# Sequence changes in a minibinder against a clostridial DUF4368 protein

The target is a DUF4368 domain-containing protein from Clostridia.

Target sequence: MQMRHYGVARKNELASKKRELSKAKARIKEIDRLIQKSYEDNAKGKITDERYATLTTSLETEQKSLKAAVPEMEAQLEQQVDKTEELHHFVEKIKKITDLKELTPELVHEFIEKIVVFQPRYVDGQRVQLIDIYFNGVGIVEEMTPEQMEEAFQTRLKAEETKSKTA

Starting binder sequence: GPYDSREYDIDRPLRPAVQRAALRAFSIKRKIKNSGSEKDIDDLLAELFAAAKAVLPVTDDDQ

Predicted starting complex, target first:
């Protein structure tokens, strides 16, 4: 079982998606201006009818593609906003905890979706166990492969051994 | 196998090792200040996710 990268990059991804949508909408408006300019240039004899048709066909094709993409971008952004709001709600709830001396049943059920415990192992005569904690509203965890699980276990185990030896 | 796992029954009192793991994950509370920076919140969540995976010594009583 692994923790998702769900919360770490979500705000940056949301901001990126907002910029991408805004850029698409701005380009749609810019294309309207470019078509108007092409019309004016053609009317003044600065470009041929053939060149005008070529330019506007290209611009209209791009604009049609952007207009078709915008609803999908908006749907994805709405989904990201919903997920980001769950994350903000979780953070605000943690900020309200004033004194955390012990984990009461109420705090457990408020913040923890589930806990997964793994088979205990022995290292240097000490019994150790990997414990994964899943928090309400902050992510969906995909099942890790055995290789990913072993890597995560060894990484955490070595970090704990280093702390123990320096203490 | 060595990667066998099970869901822990959180409706019952947490055993000592599990409680230590959960409290460790919440230890970032002191770092969570009323800051408006989105980067600060992302950093705190990264610390929470890292702390949510704990390898801890257990005793027979922690089973």

All structures and effects on binding described here are computational predictions, not laboratory measurements.

## 1. Tyr8Leu and Lys53Arg

With Tyr8Leu and Lys53Arg introduced into the starting binder, the modelled interface improves. In its loop, Leu8 keeps the tyrosine's backbone hydrogen bond to target Ile115 and its packing against Ile115 and Val117. On the binder's second strand, Lys53 rests against target Met3, whereas Arg53 forms a salt bridge with target Asp132 and reaches Met144 and Arg156. The new charge pair is a plausible source of the gain, although the changes are not separated. This mutant becomes the parent, the design on which further changes are made.

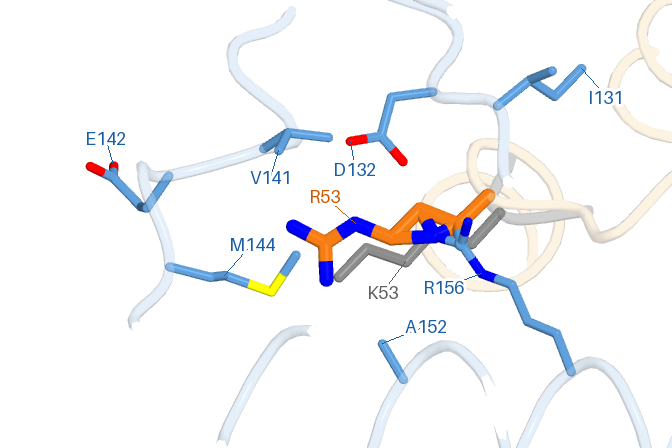
Lys53Arg, with the old side chain in gray, the new one in orange and target residues, including Asp132, Met144 and Arg156, in blue. Each close-up shows one of several predicted models, with close polar atoms joined by dashes; only those that persist from model to model count as bonds in the text.

## 2. Asp4Tyr

Asp4Tyr leaves the modelled interface essentially unchanged. Either residue at this loop position makes a main-chain hydrogen bond with target Gln119, and the ring adds no packing, which suggests that the side chain matters little. The parent is retained.

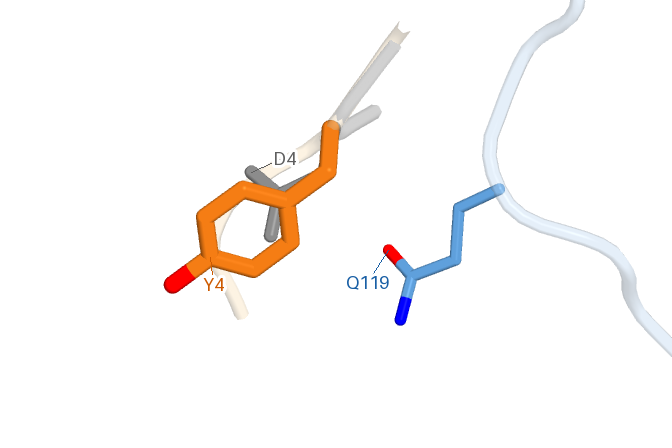
Asp4Tyr beside target Gln119.

## 3. Phe26Leu

Phe26Leu, in the binder's first helix, improves the modelled interface. Leucine stays against target Ile94, Leu100, Phe111 and Phe135 but gives up Leu103. In the second helix, binder Ile41 now meets target Val91, and binder Phe49 meets target Met3. A smaller hydrophobic side chain may let both helices settle more comfortably on this nonpolar surface. The change is carried forward.

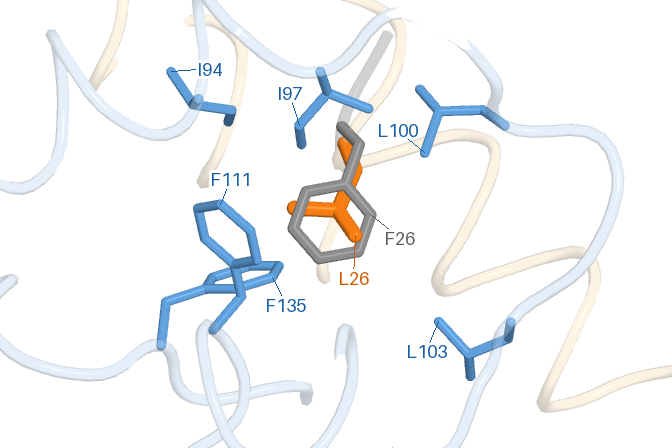
Phe26Leu among target Ile94, Ile97, Leu100, Leu103, Phe111 and Phe135.

## 4. Arg6Tyr and Leu8Tyr

When Arg6Tyr is combined with the reversion Leu8Tyr, the modelled interface deteriorates. Both positions keep their packing and backbone bonds, binder residue 6 pairing with target Val117 and residue 8 with target Ile115, so the local contacts do not explain the result. Farther away, some contacts form and others lapse, including that of binder Ala22 with target Leu103. The mutant is set aside.

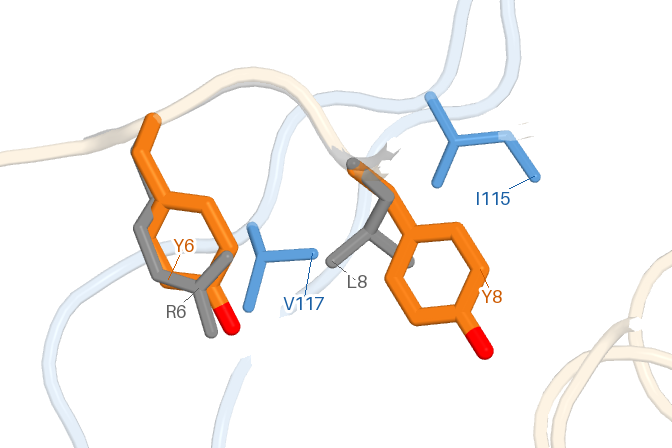
Arg6Tyr and Leu8Tyr alongside target Ile115 and Val117.

## 5. Arg6Tyr, Lys29Met and Leu56Gln

Together, Arg6Tyr, Lys29Met and Leu56Gln improve the modelled interface. In the first helix, Lys29 hydrogen-bonds to the backbone of target Lys95 and Ile97. Met29 gives up these bonds and lies against target Ile94, Leu100 and Phe111, a hydrophobic patch that should suit its flexible, uncharged side chain. The strand residues Tyr6 and Gln56 reproduce their predecessors' contacts. Methionine therefore offers the most visible explanation, but its contribution is not isolated. All three changes enter the parent.

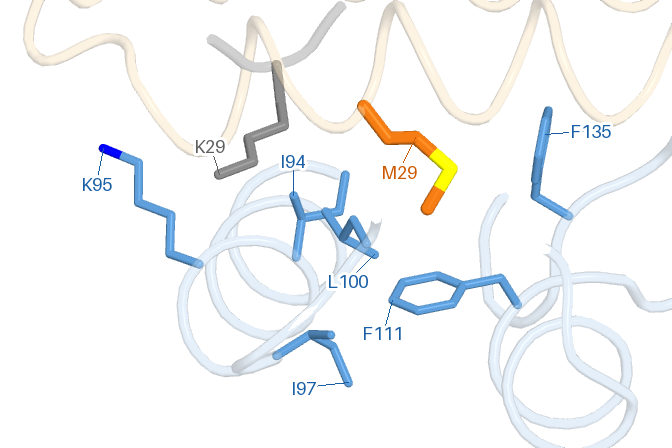
Lys29Met with neighbouring target residues, including Ile94, Lys95, Leu100 and Phe111.

## 6. Leu14Ala

The Leu14Ala mutant shows a deterioration of the modelled interface. Leu14, in the loop before the first helix, only grazes target Leu103, Val108 and Ile115, and alanine has no persistent contact. Binder Tyr3 also loses its hydrogen bond to target Glu150, and binder Ile10 leaves target His109. The leucine may help position the binder's N-terminal segment, and it stays in the parent.

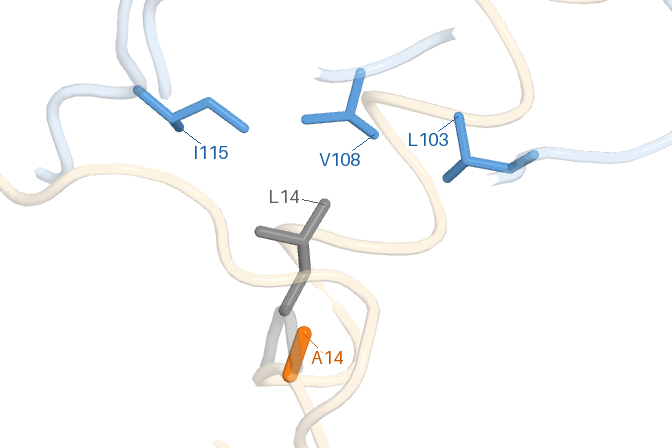
Leu14Ala near target Leu103, Val108 and Ile115.

## 7. Asp4Phe, Ser5Val and Arg53Ser

On combining Asp4Phe, Ser5Val and Arg53Ser, the modelled interface deteriorates. Ser53 hydrogen-bonds to target Asp132, but lacks the arginine's salt bridge and its reach to target Tyr134, Glu142 and Met144. Val5 loses the serine's contact with target Phe118, and the backbone of binder residue 4 switches from target Gln119 to Val117. Either the reduced polar network or the altered strand pairing could be responsible. None of the changes is kept.

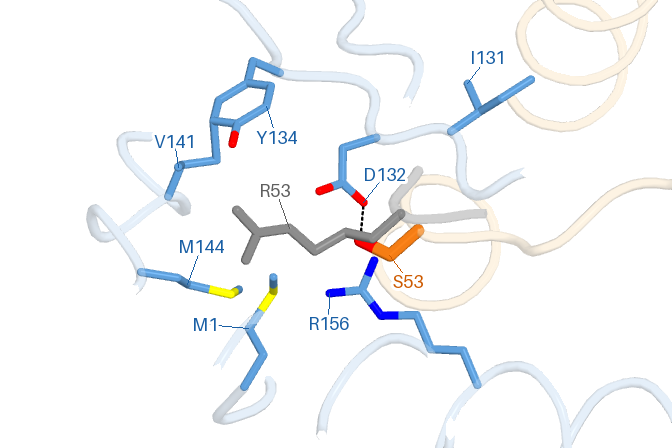
Arg53Ser with target residues including Asp132, Tyr134 and Met144.

## 8. Glu7Pro

Glu7Pro causes the modelled interface to deteriorate. On the first strand, Glu7 forms a salt bridge with target Lys114, whereas proline finds no stable partner. Nearby, binder Leu8 loses its packing with target Val117, as does binder Ile10 with target Ile115. The missing charge probably matters, and the constrained proline backbone may also distort the strand. The parent keeps Glu7.

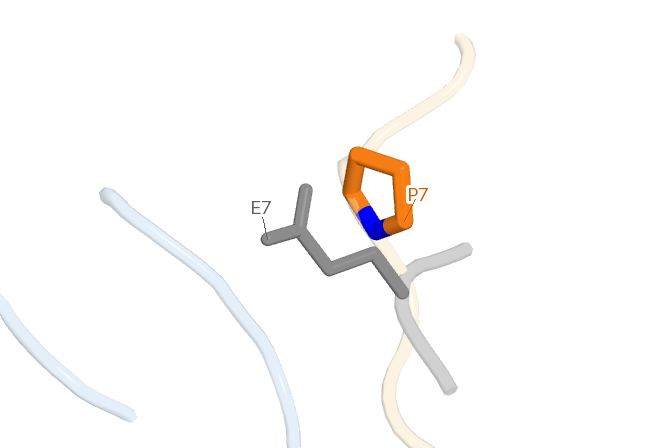
Glu7Pro, with the parent superposed on the mutant's pose and no target residue near enough to draw.

## 9. Tyr6Trp, Arg30Lys and Ile41Phe

With Tyr6Trp, Arg30Lys and Ile41Phe, the modelled interface deteriorates sharply. Trp6 still touches target Val117, but its backbone bond moves to Ile115, suggesting a slipped strand. In the helices, Lys30 adds target Lys101 to the existing Leu100 contact, and Phe41 extends from target Val91 to Leu87 and His88. Meanwhile binder Val18 and Ala22 lose target Ile131 and Leu103, respectively. The larger rings may displace other parts of the binder, though no single change can be blamed. The parent stands.

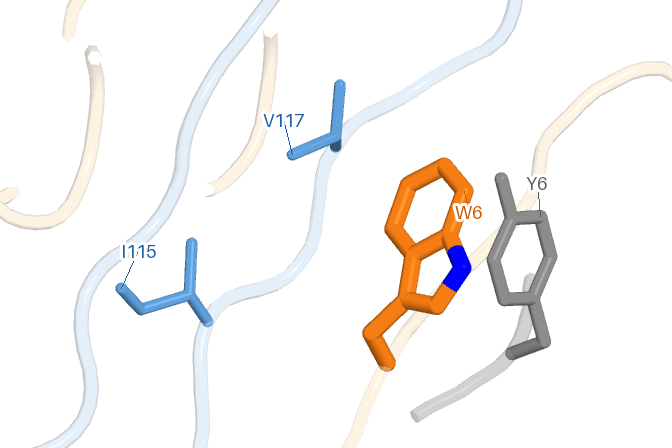
Tyr6Trp beside target Ile115 and Val117, with the parent overlaid on the mutant's pose.

## 10. Lys33Tyr

The single change Lys33Tyr produces a large deterioration of the modelled interface. Near the end of the first helix, Lys33 donates hydrogen bonds to the backbone of target Lys95 and Ile97 and lies against Leu100. Tyrosine instead contacts target Val91 and Lys95, bonding to the latter, and binder Met29 also loses target Leu100. A flexible chain tipped with an amine appears much better suited to these backbone carbonyls than a rigid phenol. Lys33 is retained.

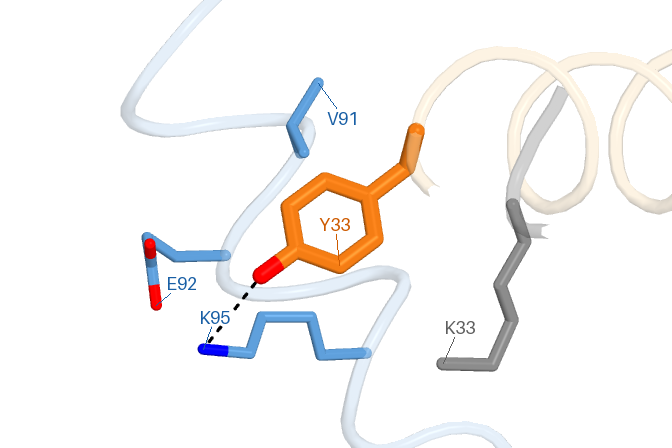
Lys33Tyr near target Val91, Glu92 and Lys95, with the parent superposed on the mutant's pose.

## 11. Glu38Leu and Val55Phe

Pairing Glu38Leu with Val55Phe makes the modelled interface deteriorate markedly. In the second helix, Leu38 trades a salt bridge with target Lys11 for contact with Val91. On the second strand, Val55 fits among target Val128, Leu130, Ala152, Phe153 and Arg156; phenylalanine loses Ala152 and extends to Gln129 and Glu160. The binder shifts on the target, and its N-terminal contacts rearrange. Crowding at position 55 and the lost charge pair are both possible causes, and neither change is adopted.

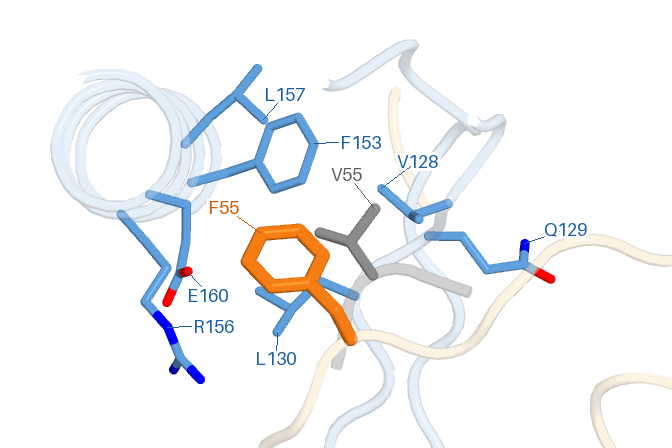
Val55Phe among target residues including Val128, Leu130, Phe153 and Arg156.

## 12. Ser5Asp, Asp43Leu and Ala52Val

In the mutant carrying Ser5Asp, Asp43Leu and Ala52Val, the modelled interface deteriorates. Asp5 lacks the serine's contact with target Phe118, and Leu43 removes a salt bridge between the second helix and target Arg4. Val52 keeps the backbone bond to target Ile133 and the contact with Phe135, and adds packing against Ile133. Any benefit seems outweighed by the losses, which include the hydrogen bond from binder Tyr3 to target Glu150. The parent is unchanged.

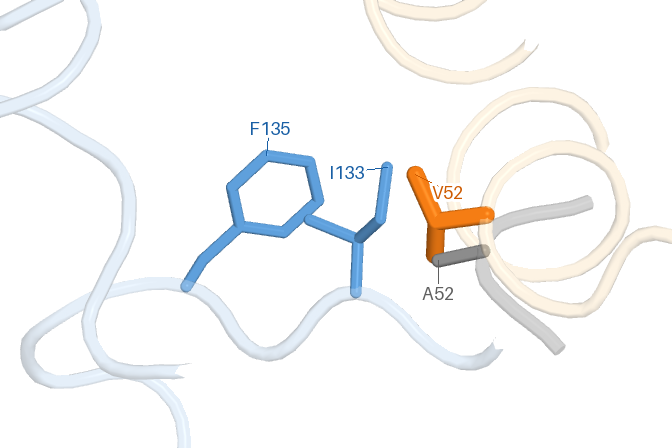
Ala52Val against target Ile133 and Phe135.

## 13. Glu7Asp

After the change Glu7Asp, the modelled interface deteriorates. Aspartate preserves the charge but is one methylene shorter, and the salt bridge to target Lys114 disappears. Target Gln119 also pairs with binder Pro2 in place of Asp4. Taken with Glu7Pro, this suggests that the position needs an acid long enough to reach the lysine. Glutamate remains.

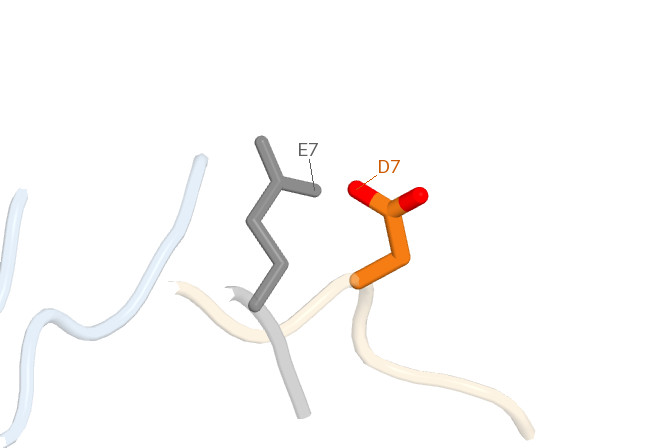
Glu7Asp, with the parent overlaid on the mutant's pose and no target residue within drawing range.

## 14. Val18Asn and Leu48Tyr

Val18Asn and Leu48Tyr together bring a severe deterioration of the modelled interface. In the parent, Val18 of the first helix touches target Ile115 and Ile131, and Leu48 of the second touches target Phe90 and Phe135. Neither replacement holds a lasting contact with the target. An amide and a bulky phenol are probably poor matches for these nonpolar sites, although their separate costs are unknown. Both are discarded.

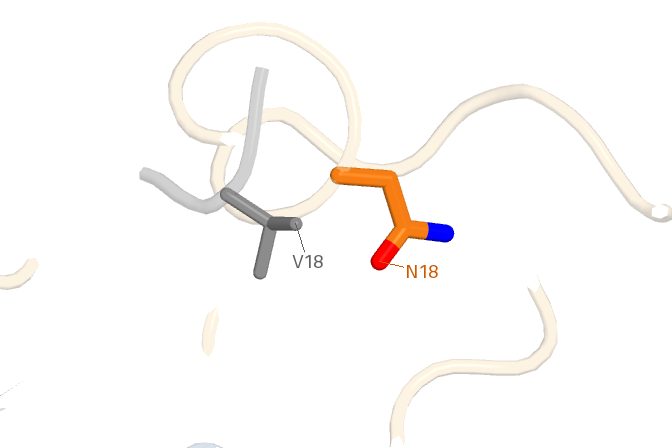
Val18Asn, with the parent superposed on the mutant's pose and no target residue close enough to appear.

## 15. Ala25Tyr and Ala54Trp

Given Ala25Tyr and Ala54Trp, the modelled interface deteriorates strongly. Ala25, in the first helix, only brushes target Phe135, while tyrosine presses against both Ile133 and Phe135. Trp54 keeps the strand's backbone bond to target Ile131 without adding packing. Binder Val18, Leu23 and Phe49 each lose a hydrophobic contact, suggesting that one or both rings prop the helices away from the target. The parent keeps both alanines.

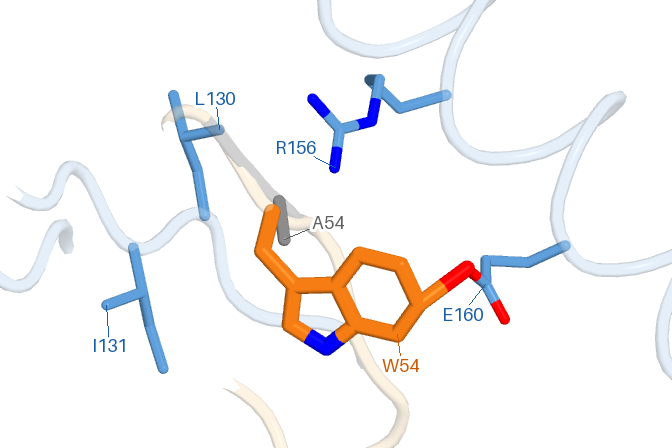
Ala54Trp near target Leu130, Ile131, Arg156 and Glu160.

## 16. Ile10Tyr and Ile32Leu

Introducing Ile10Tyr and Ile32Leu leads the modelled interface to deteriorate. The loop residue Ile10 contacts target Val108, His109 and Ile115, of which tyrosine retains only His109. In the first helix, Leu32 keeps target Ile94 but loses Val91. The shape of isoleucine may fit these sites better, but the mutant does not show which loss matters more. Neither change is carried forward.

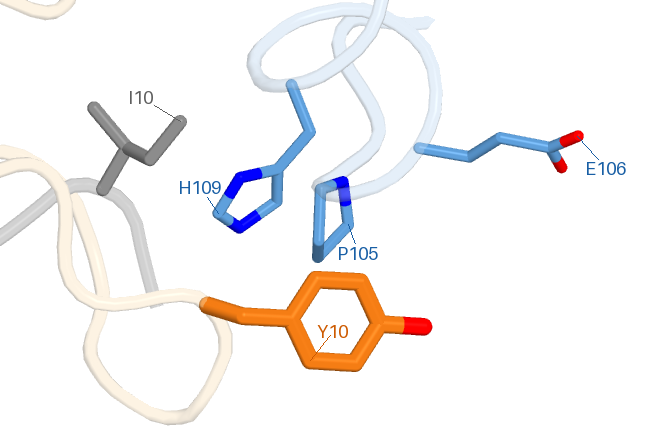
Ile10Tyr near target Pro105, Glu106 and His109, with the parent overlaid on the mutant's pose.

## 17. Tyr3Lys and Ala54Val

With Tyr3Lys and Ala54Val in place, the modelled interface deteriorates. In the N-terminal loop, Tyr3 lies against target Pro146, Met149 and Glu150 and hydrogen-bonds to the glutamate. Lysine forms no salt bridge there and merely skims target Gln119. Val54 preserves the backbone bond to target Ile131, but its binder neighbours Val55 and Gln56 lose some packing. Loss of the ring is a likely cause, and added bulk at position 54 may contribute. The parent is retained.

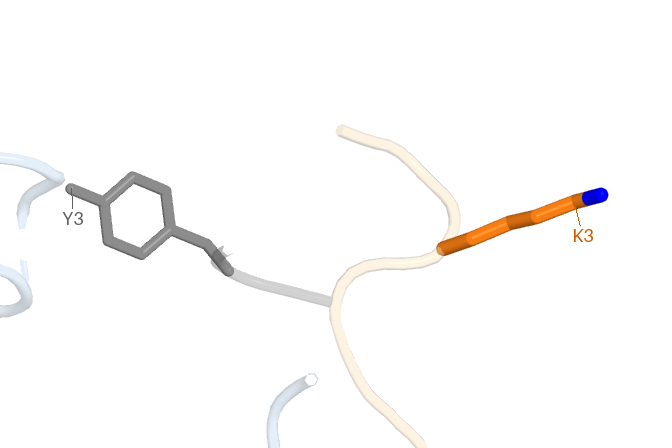
Tyr3Lys, with the parent superposed on the mutant's pose and no target residue near enough to show.

## Final design and target preferences

The best design is mutant 5, which carries Arg6Tyr, Tyr8Leu, Phe26Leu, Lys29Met, Lys53Arg and Leu56Gln. Its modelled interface is greatly improved over the start and is predicted with confidence.

Final binder sequence: GPYDSYELDIDRPLRPAVQRAALRALSIMRKIKNSGSEKDIDDLLAELFAAARAVQPVTDDDQ

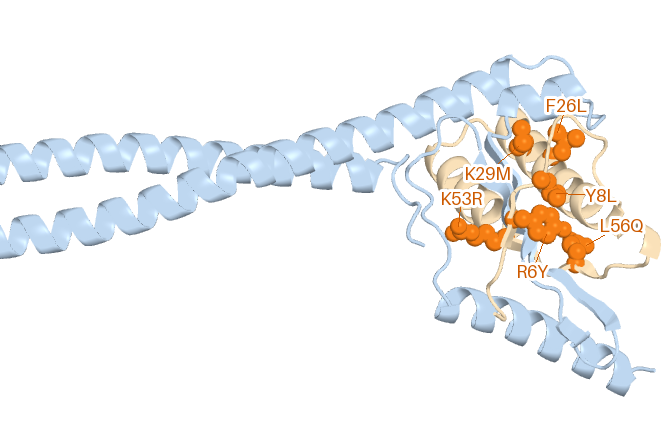
The final complex, with the target in pale blue, the binder in pale orange and side chains that differ from the start as orange spheres.

The predictions favor a binder whose backbone pairs with two target segments, Ile115 to Gln119 and Arg127 to Ile133, while its helices cover a hydrophobic surface. Moderately sized aliphatic side chains suit that surface, notably binder Leu26 and Met29 around target Leu100. Binder Leu8, Ile10, Val18, Ile32, Leu48 and Val55 supply further nonpolar packing, Leu14 appears to give support, and Tyr3 places a ring against target Pro146 and Met149. Of these, only positions 14 and 26 are examined alone.

The favored polar residues are long ones: binder Glu7 for target Lys114, binder Lys33 for the target backbone at Lys95 and Ile97, and, on evidence from combined changes, binder Arg53 for target Asp132. The predictions argue against shortening these side chains or exchanging Lys33 for tyrosine. They also disfavor mutants that bring polar groups to binder positions 18 and 48, or large rings to the compact positions 25, 54 and 55, where any added local contact comes with losses elsewhere.